# An antibody Fv against a bacterial S30EA-like protein

The binder covers a largely helical surface of the Sigma 54 modulation/S30EA-like ribosomal protein, where a hydrophobic patch lies among acidic and basic side chains. All structures and binding effects here are computed, not measured.

Target: MRLIGIGMKIHVDGDARAQLREQFDAVMEELLFLEARDKIIMDPAVSVDLAAGDMEIEVAVHAETAEEGERIARREIERALEDAGKQSSHMHYVNSGNHSELLEPA

Starting Fv: VH: DVKLVESGGGLVKLGGSLKLSCAASGFTISSYFMSWVRQTPEKRLELVATIYRGSSYTYHPDTMKGRFTISRDNAKNTLYLQMSSLKSEDTALYYCARQSLELSGDFEYWGQGTTLTVSS VL: DVVMTQTPLSLPVSLGDPASISCRSSQSLLHFDGNSYLHWYLQKPGQSPKLLIYKASNRLSGVPDKFSGSGSGTDFTLKISRVEAEDQGVYFCSQIYQRPITFGGGTKLEIK

Predicted starting complex, target first:
Amino acid sequence: MRLIGIGMKIHVDGDARAQLREQFDAVMEELLFLEARDKIIMDPAVSVDLAAGDMEIEVAVHAETAEEGERIARREIERALEDAGKQSSHMHYVNSGNHSELLEPA
Amino acid sequence: DVKLVESGGGLVKLGGSLKLSCAASGFTISSYFMSWVRQTPEKRLELVATIYRGSSYTYHPDTMKGRFTISRDNAKNTLYLQMSSLKSEDTALYYCARQSLELSGDFEYWGQGTTLTVSS
Amino acid sequence: DVVMTQTPLSLPVSLGDPASISCRSSQSLLHFDGNSYLHWYLQKPGQSPKLLIYKASNRLSGVPDKFSGSGSGTDFTLKISRVEAEDQGVYFCSQIYQRPITFGGGTKLEIK
């Protein structure tokens, strides 16, 4: 098992951009809840580009390969996005890219 | 030597305000998810608020929203619950609790509780 | 919110007899990792709650093996193989599948 950093970039629907800060907070709150619950994802971070309507979600996971890590992270991030939509204005989004990086142990 | 000690409870009139405190020792409160959980006279347990580790994020159930605010003072290693617009249904024993980092987010440490009574 | 329904509310038992407590959730607590996020707590008289079982069936270190949890999804059971005086108190189930964390109404276990 290795520690792998996974980033997932999403584009939020233009109609929903007015609430992007609230949606950012809702997503971060769900990621923190899931980290505390099961530690499948770790060290979550979210960044936003308000003008473009883009959000990037970064987590760390334990996996054997980058492909496995991306699958694990995507499922947990998608759960967080779904649950965040239940707690704020419904968010419509499209995944616009993933990336991964091998992290060294601290 | 994890220890949580709640204080600040008492008798308060309807519509009143009160601030509860929870002094933590044996760990750094900012490193953990911390919650207030209350126990009603009927013995029901209810989550009141959570403050997330790394501290800018909080959660309050809809029934508490706008009336209760969780916060902490890292220098004093103390958790707070500011309560306002108190109703009779807020009468309860209020616990401070720490969530596990290693198991499954369970409430692994609880204080002794502090009692709030809301009277007319 | 996920509603947790616990039965019975009161459970008088004879010393040495088995006991069984039921907990049902209004929606599945089964996560894609294969775990059901259901915990059991015991609150002894005059004490705060203490965790017994996490993720439906896992005993916390130091909890006697007479306690066992089972179930998945929406239906869960806590069993005590032989009840002793120190097992008296109120048993709560709790879900941490989604926010807010919610608790069952409690089952008071007493020696009759």

H: and L: mark the binder's heavy and light chains, each numbered sequentially. Unprefixed residues belong to the target.

## The CDR3 loops and their neighbours

The first candidate is L:Y97D+L:R99S. L:Tyr97 packs on Arg79 and makes backbone hydrogen bonds with Arg37 and Arg79. L:Arg99 forms salt bridges with Glu29 and Glu30, hydrogen-bonds to Gln87 and touches Phe33. The candidate ranks far worse and has no reliable pose. Shortening both side chains probably removes too much contact.

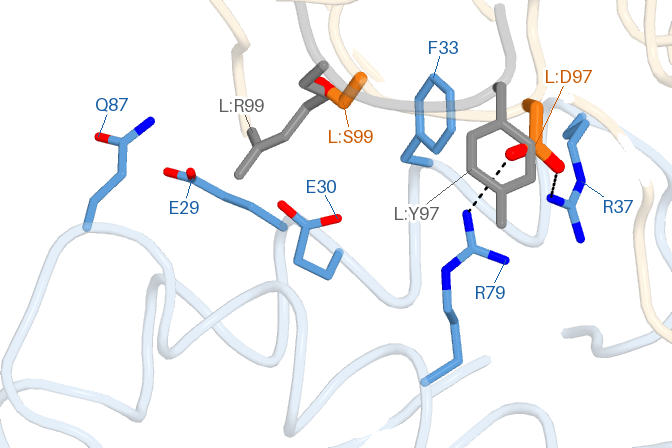
L:Y97D+L:R99S near Glu29, Glu30, Arg37 and Arg79, with old side chains gray, new ones orange and target residues blue. Dashes in these pictures mark polar contacts in a single prediction; the discussion ignores those that don't recur across predictions.

H:Q99L+L:R99Q replaces the same arginine, along with a glutamine that has no steady target contact. It is a better predicted binder and becomes the best design so far. L:Gln99 hydrogen-bonds to Glu30 and packs on Phe33, while H:Leu99 makes no lasting contact. The salt bridges appear dispensable, though either change could supply the gain.

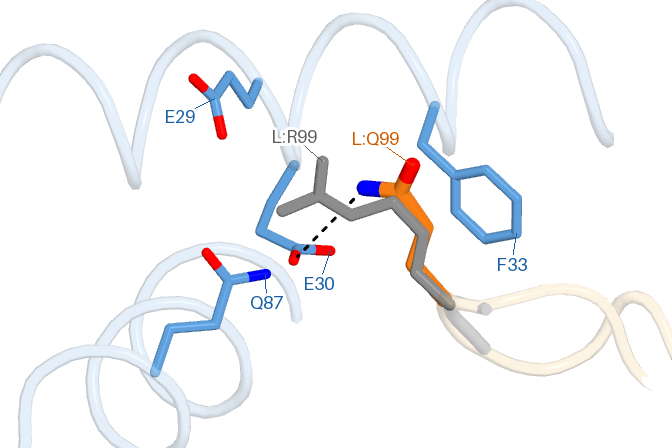
L:R99Q beside Glu29, Glu30, Phe33 and Gln87.

In H:G105I+L:F32M, the glycine only grazes Ala36 and Arg37, while the phenylalanine lies on Ile40, Arg75 and Glu76. The predicted effect is positive, and both changes are kept. H:Ile105 packs on Phe33, Ala36 and Arg37, plausibly filling space that glycine leaves empty. L:Met32 retains Arg75 and Glu76 but loses Ile40.

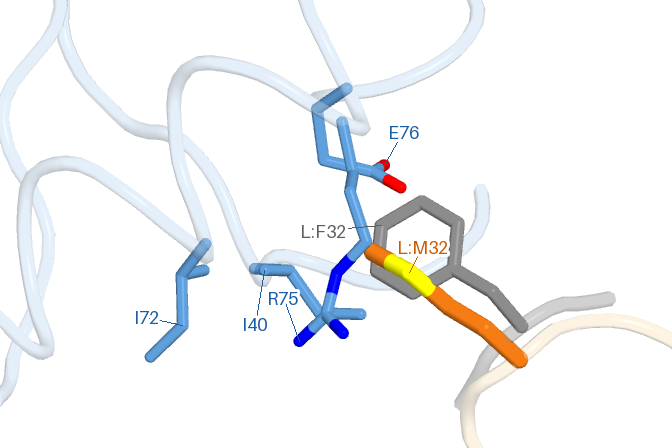
L:F32M with Ile40, Ile72, Arg75 and Glu76.

## CDR-H2 and the surrounding loops

Next comes H:I29L+H:Y52S+H:Y57S. H:Ile29 has no stable target contact, H:Tyr52 packs on Leu32 and Glu29 and bonds to the latter's backbone, and H:Tyr57 covers Met28 and Leu32. This candidate underperforms badly in silico, with no dependable pose. Two serines probably cannot cover the hydrophobic patch as the rings do.

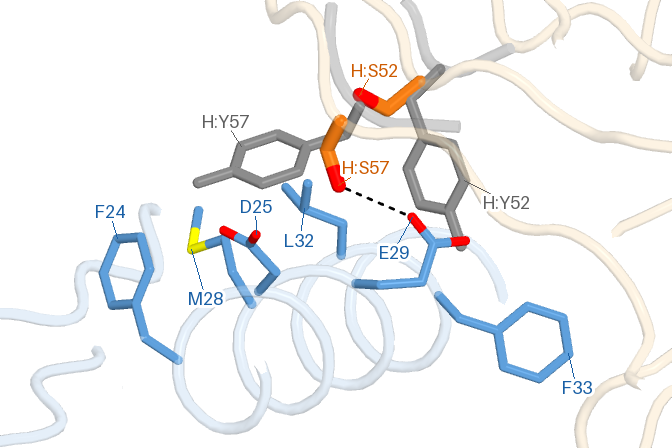
H:Y52S+H:Y57S facing Met28, Glu29 and Leu32.

H:Y57F+L:Y97L alters the tyrosine on Met28 and Leu32 and the one that packs on and hydrogen-bonds to Arg79. It is a much poorer predicted binder. H:Phe57 still packs along Asp25, Met28, Glu29 and Leu32, but L:Leu97 keeps only a backbone bond with Arg37. Losing Arg79 is the likelier cause.

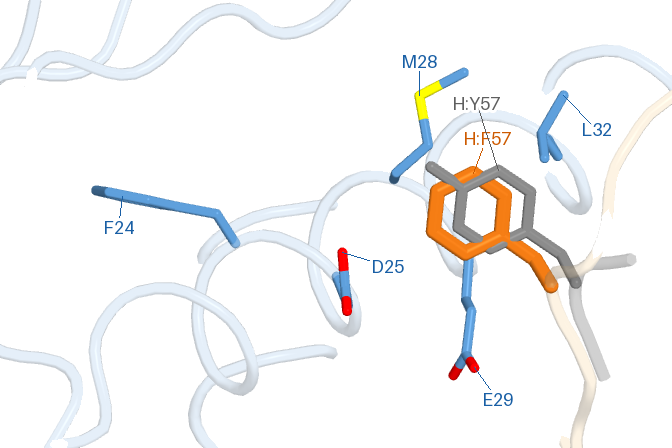
H:Y57F against Asp25, Met28, Glu29 and Leu32.

H:T58R lengthens a residue that just brushes Glu29. The ranking is essentially unchanged, and the threonine stays. The arginine also only skims Glu29, so its charge apparently finds no useful partner.

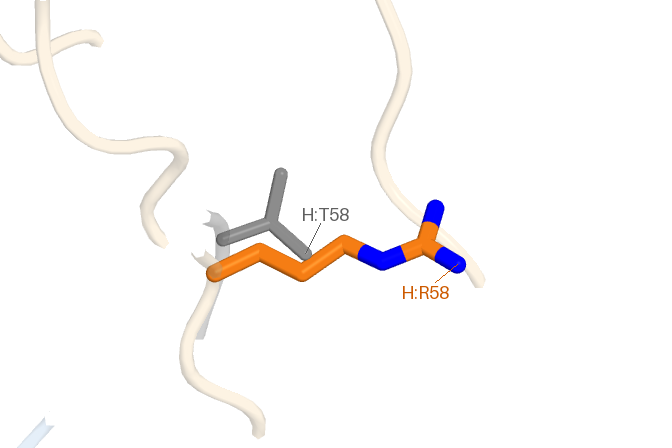
H:T58R, with no target residue close enough to be drawn.

H:Y57I+L:H31D replaces the ring over Met28 and Leu32 and a histidine that hydrogen-bonds to Arg37 and Glu76. The predicted effect is neutral, and neither change is kept. H:Ile57 touches only Leu32. L:Asp31 forms salt bridges with Arg37 and Arg79 but sits near Asp38 and Glu76, so attraction and repulsion may cancel.

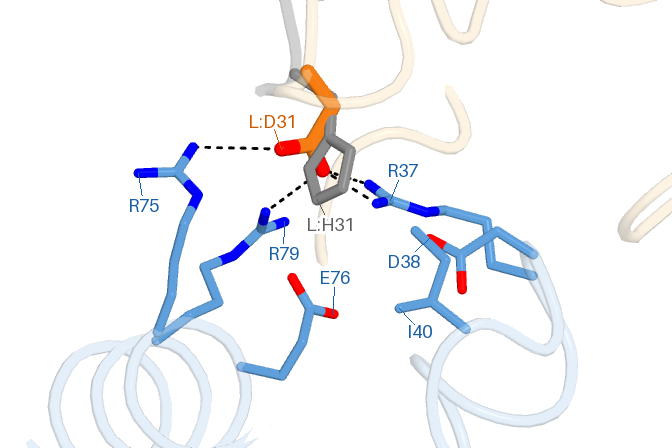
L:H31D among Arg37, Asp38, Glu76 and Arg79.

## Around the target's Arg37

In H:S104Y+L:Y97K, the serine hydrogen-bonds to the Arg37 backbone, and the tyrosine rests on Arg79. The pair ranks far worse, and no trustworthy pose emerges. Lysine would bring positive charge toward two arginines, and tyrosine may crowd the serine's site, but the effects cannot be separated.

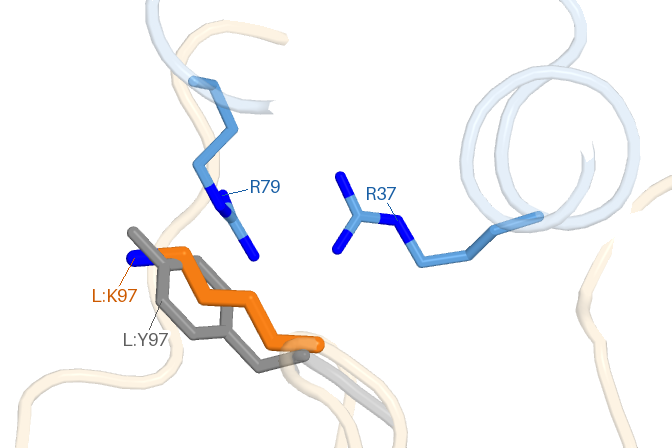
L:Y97K laid onto the earlier design's pose, near Arg37 and Arg79.

H:I105W enlarges the side chain packed on Phe33, Ala36 and Arg37. The predicted effect is strongly negative. Tryptophan keeps Phe33 and Ala36 but loses Arg37, suggesting that its rigid bulk fits this space poorly.

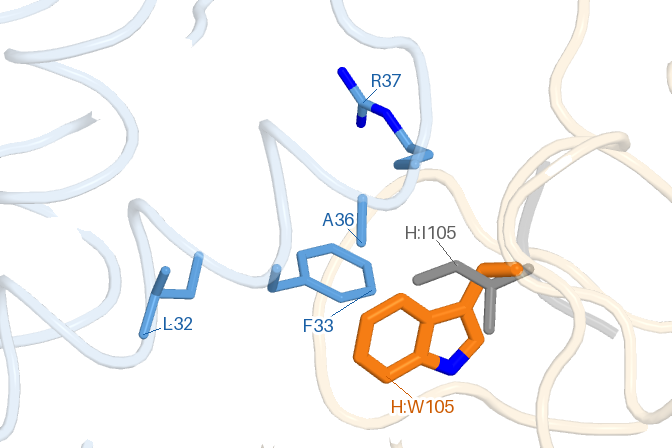
H:I105W beside Leu32, Phe33, Ala36 and Arg37.

## The tip of CDR-L1

L:M32F returns the starting residue to a position where methionine touches Arg75 and Glu76. It outperforms the best design so far in silico and takes its place. The ring adds Ile40 and Ile72, probably burying more hydrophobic surface. This also suggests that H:Ile105 drove the earlier paired gain.

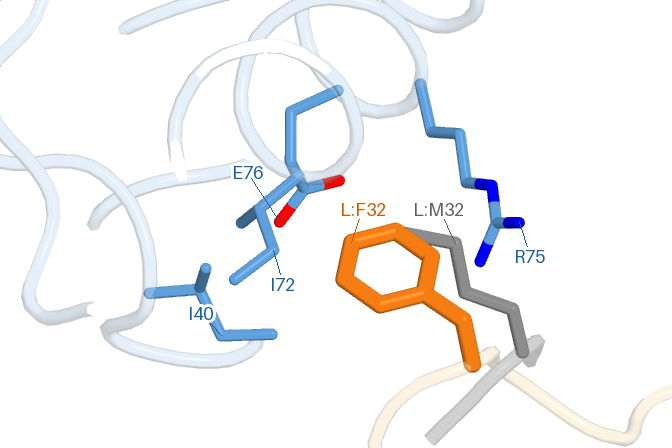
L:M32F against Ile40, Ile72, Arg75 and Glu76.

H:R53E+L:F32P replaces that ring and reverses the charge of an arginine that lightly touches Glu29, Leu32 and Ala36. The result is a far poorer predicted binder with a different pose: H:Glu53 forms a salt bridge with Arg75, and L:Pro32 lands on Glu29. Losing the ring may release the original arrangement.

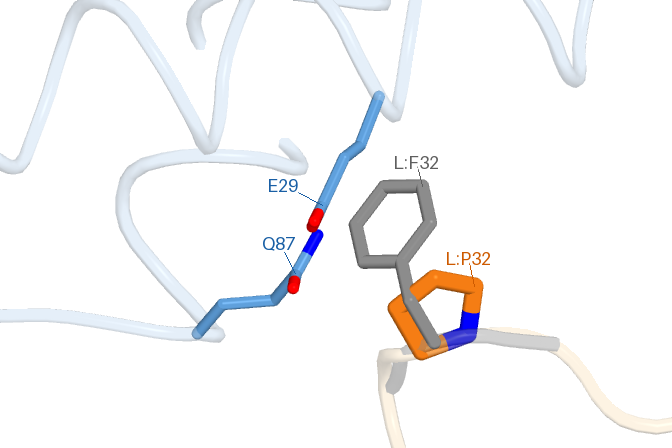
L:F32P with Glu29 and Gln87, the old binder laid onto the new pose.

L:F32V changes only the ring lying on Ile40, Ile72, Arg75 and Glu76. It ranks worse. Valine reaches just Arg75, so hydrophobicity without length seems insufficient.

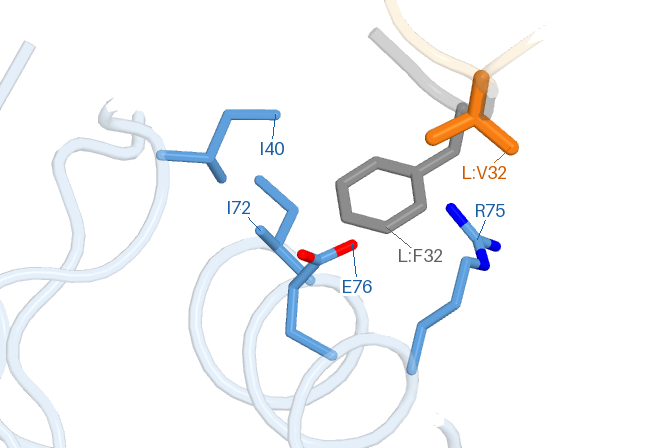
L:F32V near Ile40, Ile72, Arg75 and Glu76.

H:E102F+L:F32G removes the same ring and replaces a glutamate that makes a backbone hydrogen bond with Lys39. It underperforms heavily in silico and lacks a credible pose. Glycine offers no side chain for packing, which fits the valine result, although H:Phe102 may contribute.

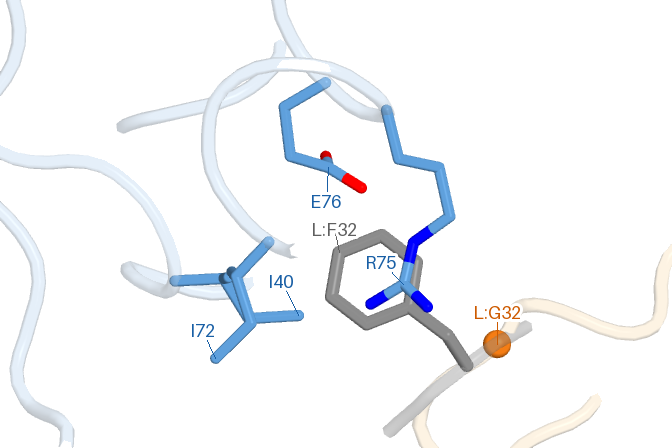
L:F32G with Ile40, Ile72, Arg75 and Glu76.

L:D33N neutralizes the neighbouring aspartate, which packs on Ile40. Despite the similar shape, the predicted effect is sharply negative. Asparagine still touches Ile40, but H:Ser104 loses its bond to Arg37, H:Tyr59 its bond to Asp83, and H:Ile105 its contact with Ala36. The binder may shift, though the local contacts do not explain why.

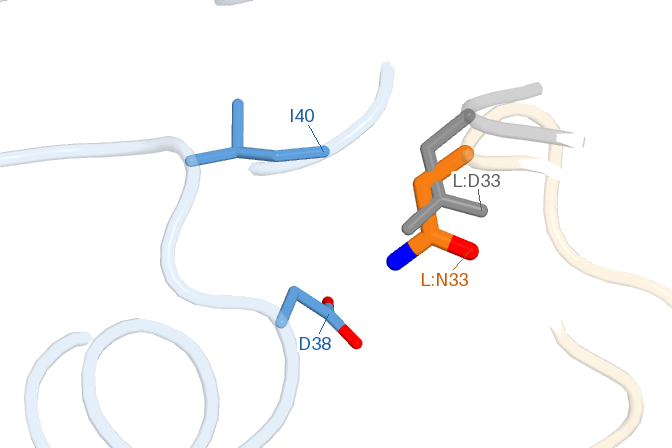
L:D33N beside Asp38 and Ile40.

## The heavy-chain face

In H:Y57R+H:S104Q, the tyrosine now packs on Ala26 and Glu29 and hydrogen-bonds to Glu30, while the serine bonds to the Arg37 backbone. The candidate ranks far worse. H:Arg57 keeps the packing but forms no salt bridge, and H:Gln104 lies against Arg37, Asp38 and Lys39. Both hydrogen bonds disappear, which may account for the drop.

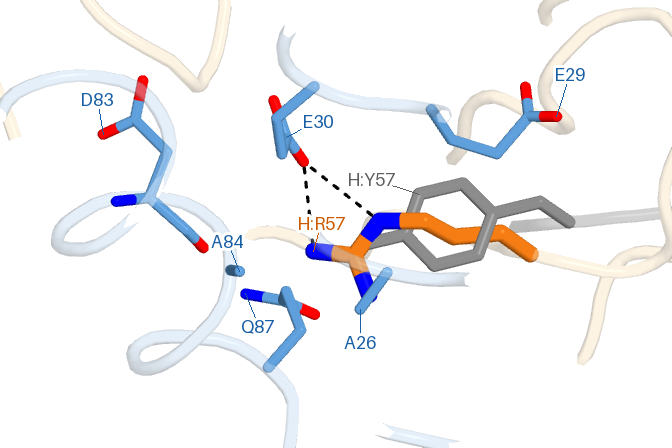
H:Y57R near Ala26, Glu29 and Glu30.

H:R53H+H:L101S+H:I105L changes three residues. H:Arg53 grazes Glu29, Leu32 and Ala36; H:Leu101 packs on Ala36 and makes a backbone bond with Lys39; H:Ile105 covers Phe33, Ala36 and Arg37. This is a better predicted binder, and all three changes stay. H:His53 has no steady contact, H:Ser101 keeps Ala36, and H:Leu105 retains all three partners. H:Tyr52 moves from Glu30 and Phe33 back to Glu29 and Leu32. The heavy chain may sit more comfortably, but no single change can be credited.

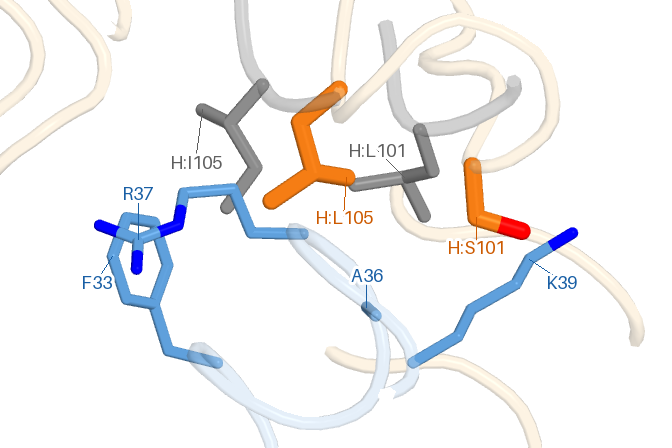
H:L101S+H:I105L with Phe33, Ala36, Arg37 and Lys39.

## The complete interface

That last candidate is the best overall. It carries H:R53H+H:Q99L+H:L101S+H:G105L+L:R99Q, ranks far better than the start and has a confidently predicted interface.

Final Fv: VH: DVKLVESGGGLVKLGGSLKLSCAASGFTISSYFMSWVRQTPEKRLELVATIYHGSSYTYHPDTMKGRFTISRDNAKNTLYLQMSSLKSEDTALYYCARLSSELSLDFEYWGQGTTLTVSS VL: DVVMTQTPLSLPVSLGDPASISCRSSQSLLHFDGNSYLHWYLQKPGQSPKLLIYKASNRLSGVPDKFSGSGSGTDFTLKISRVEAEDQGVYFCSQIYQQPITFGGGTKLEIK

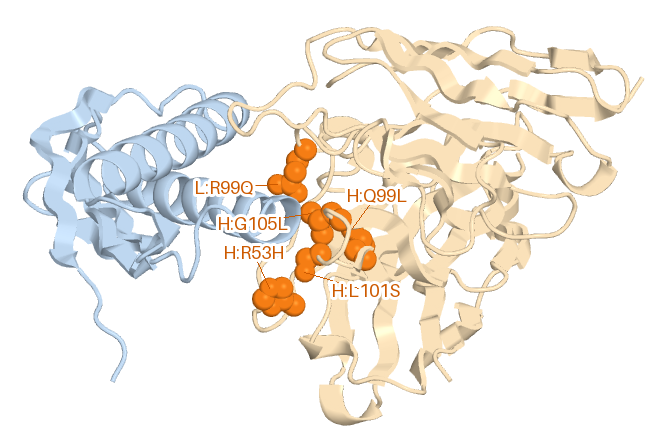
The final complex, with the target pale blue, the binder pale orange and side chains that differ from the start as orange spheres.

The predictions favor a medium-sized aliphatic side chain at H:105, leucine or isoleucine, over Phe33, Ala36 and Arg37. They also favor phenylalanine at L:32, spanning Ile40, Arg75 and Glu76, and aspartate at L:33. Tryptophan at H:105, smaller residues at L:32 and asparagine at L:33 are best avoided.

Evidence from combined changes is less direct. It supports tyrosine at L:97 against Arg79, a small hydrogen-bonding serine at H:104, and substantial side chains at H:52 and H:57 over the Leu32 patch. Neutral glutamine serves at L:99, and histidine at L:31 bonds to both acidic and basic neighbours. On this surface of mixed charge, the predictions favor well-fitted packing and hydrogen bonds over added charges.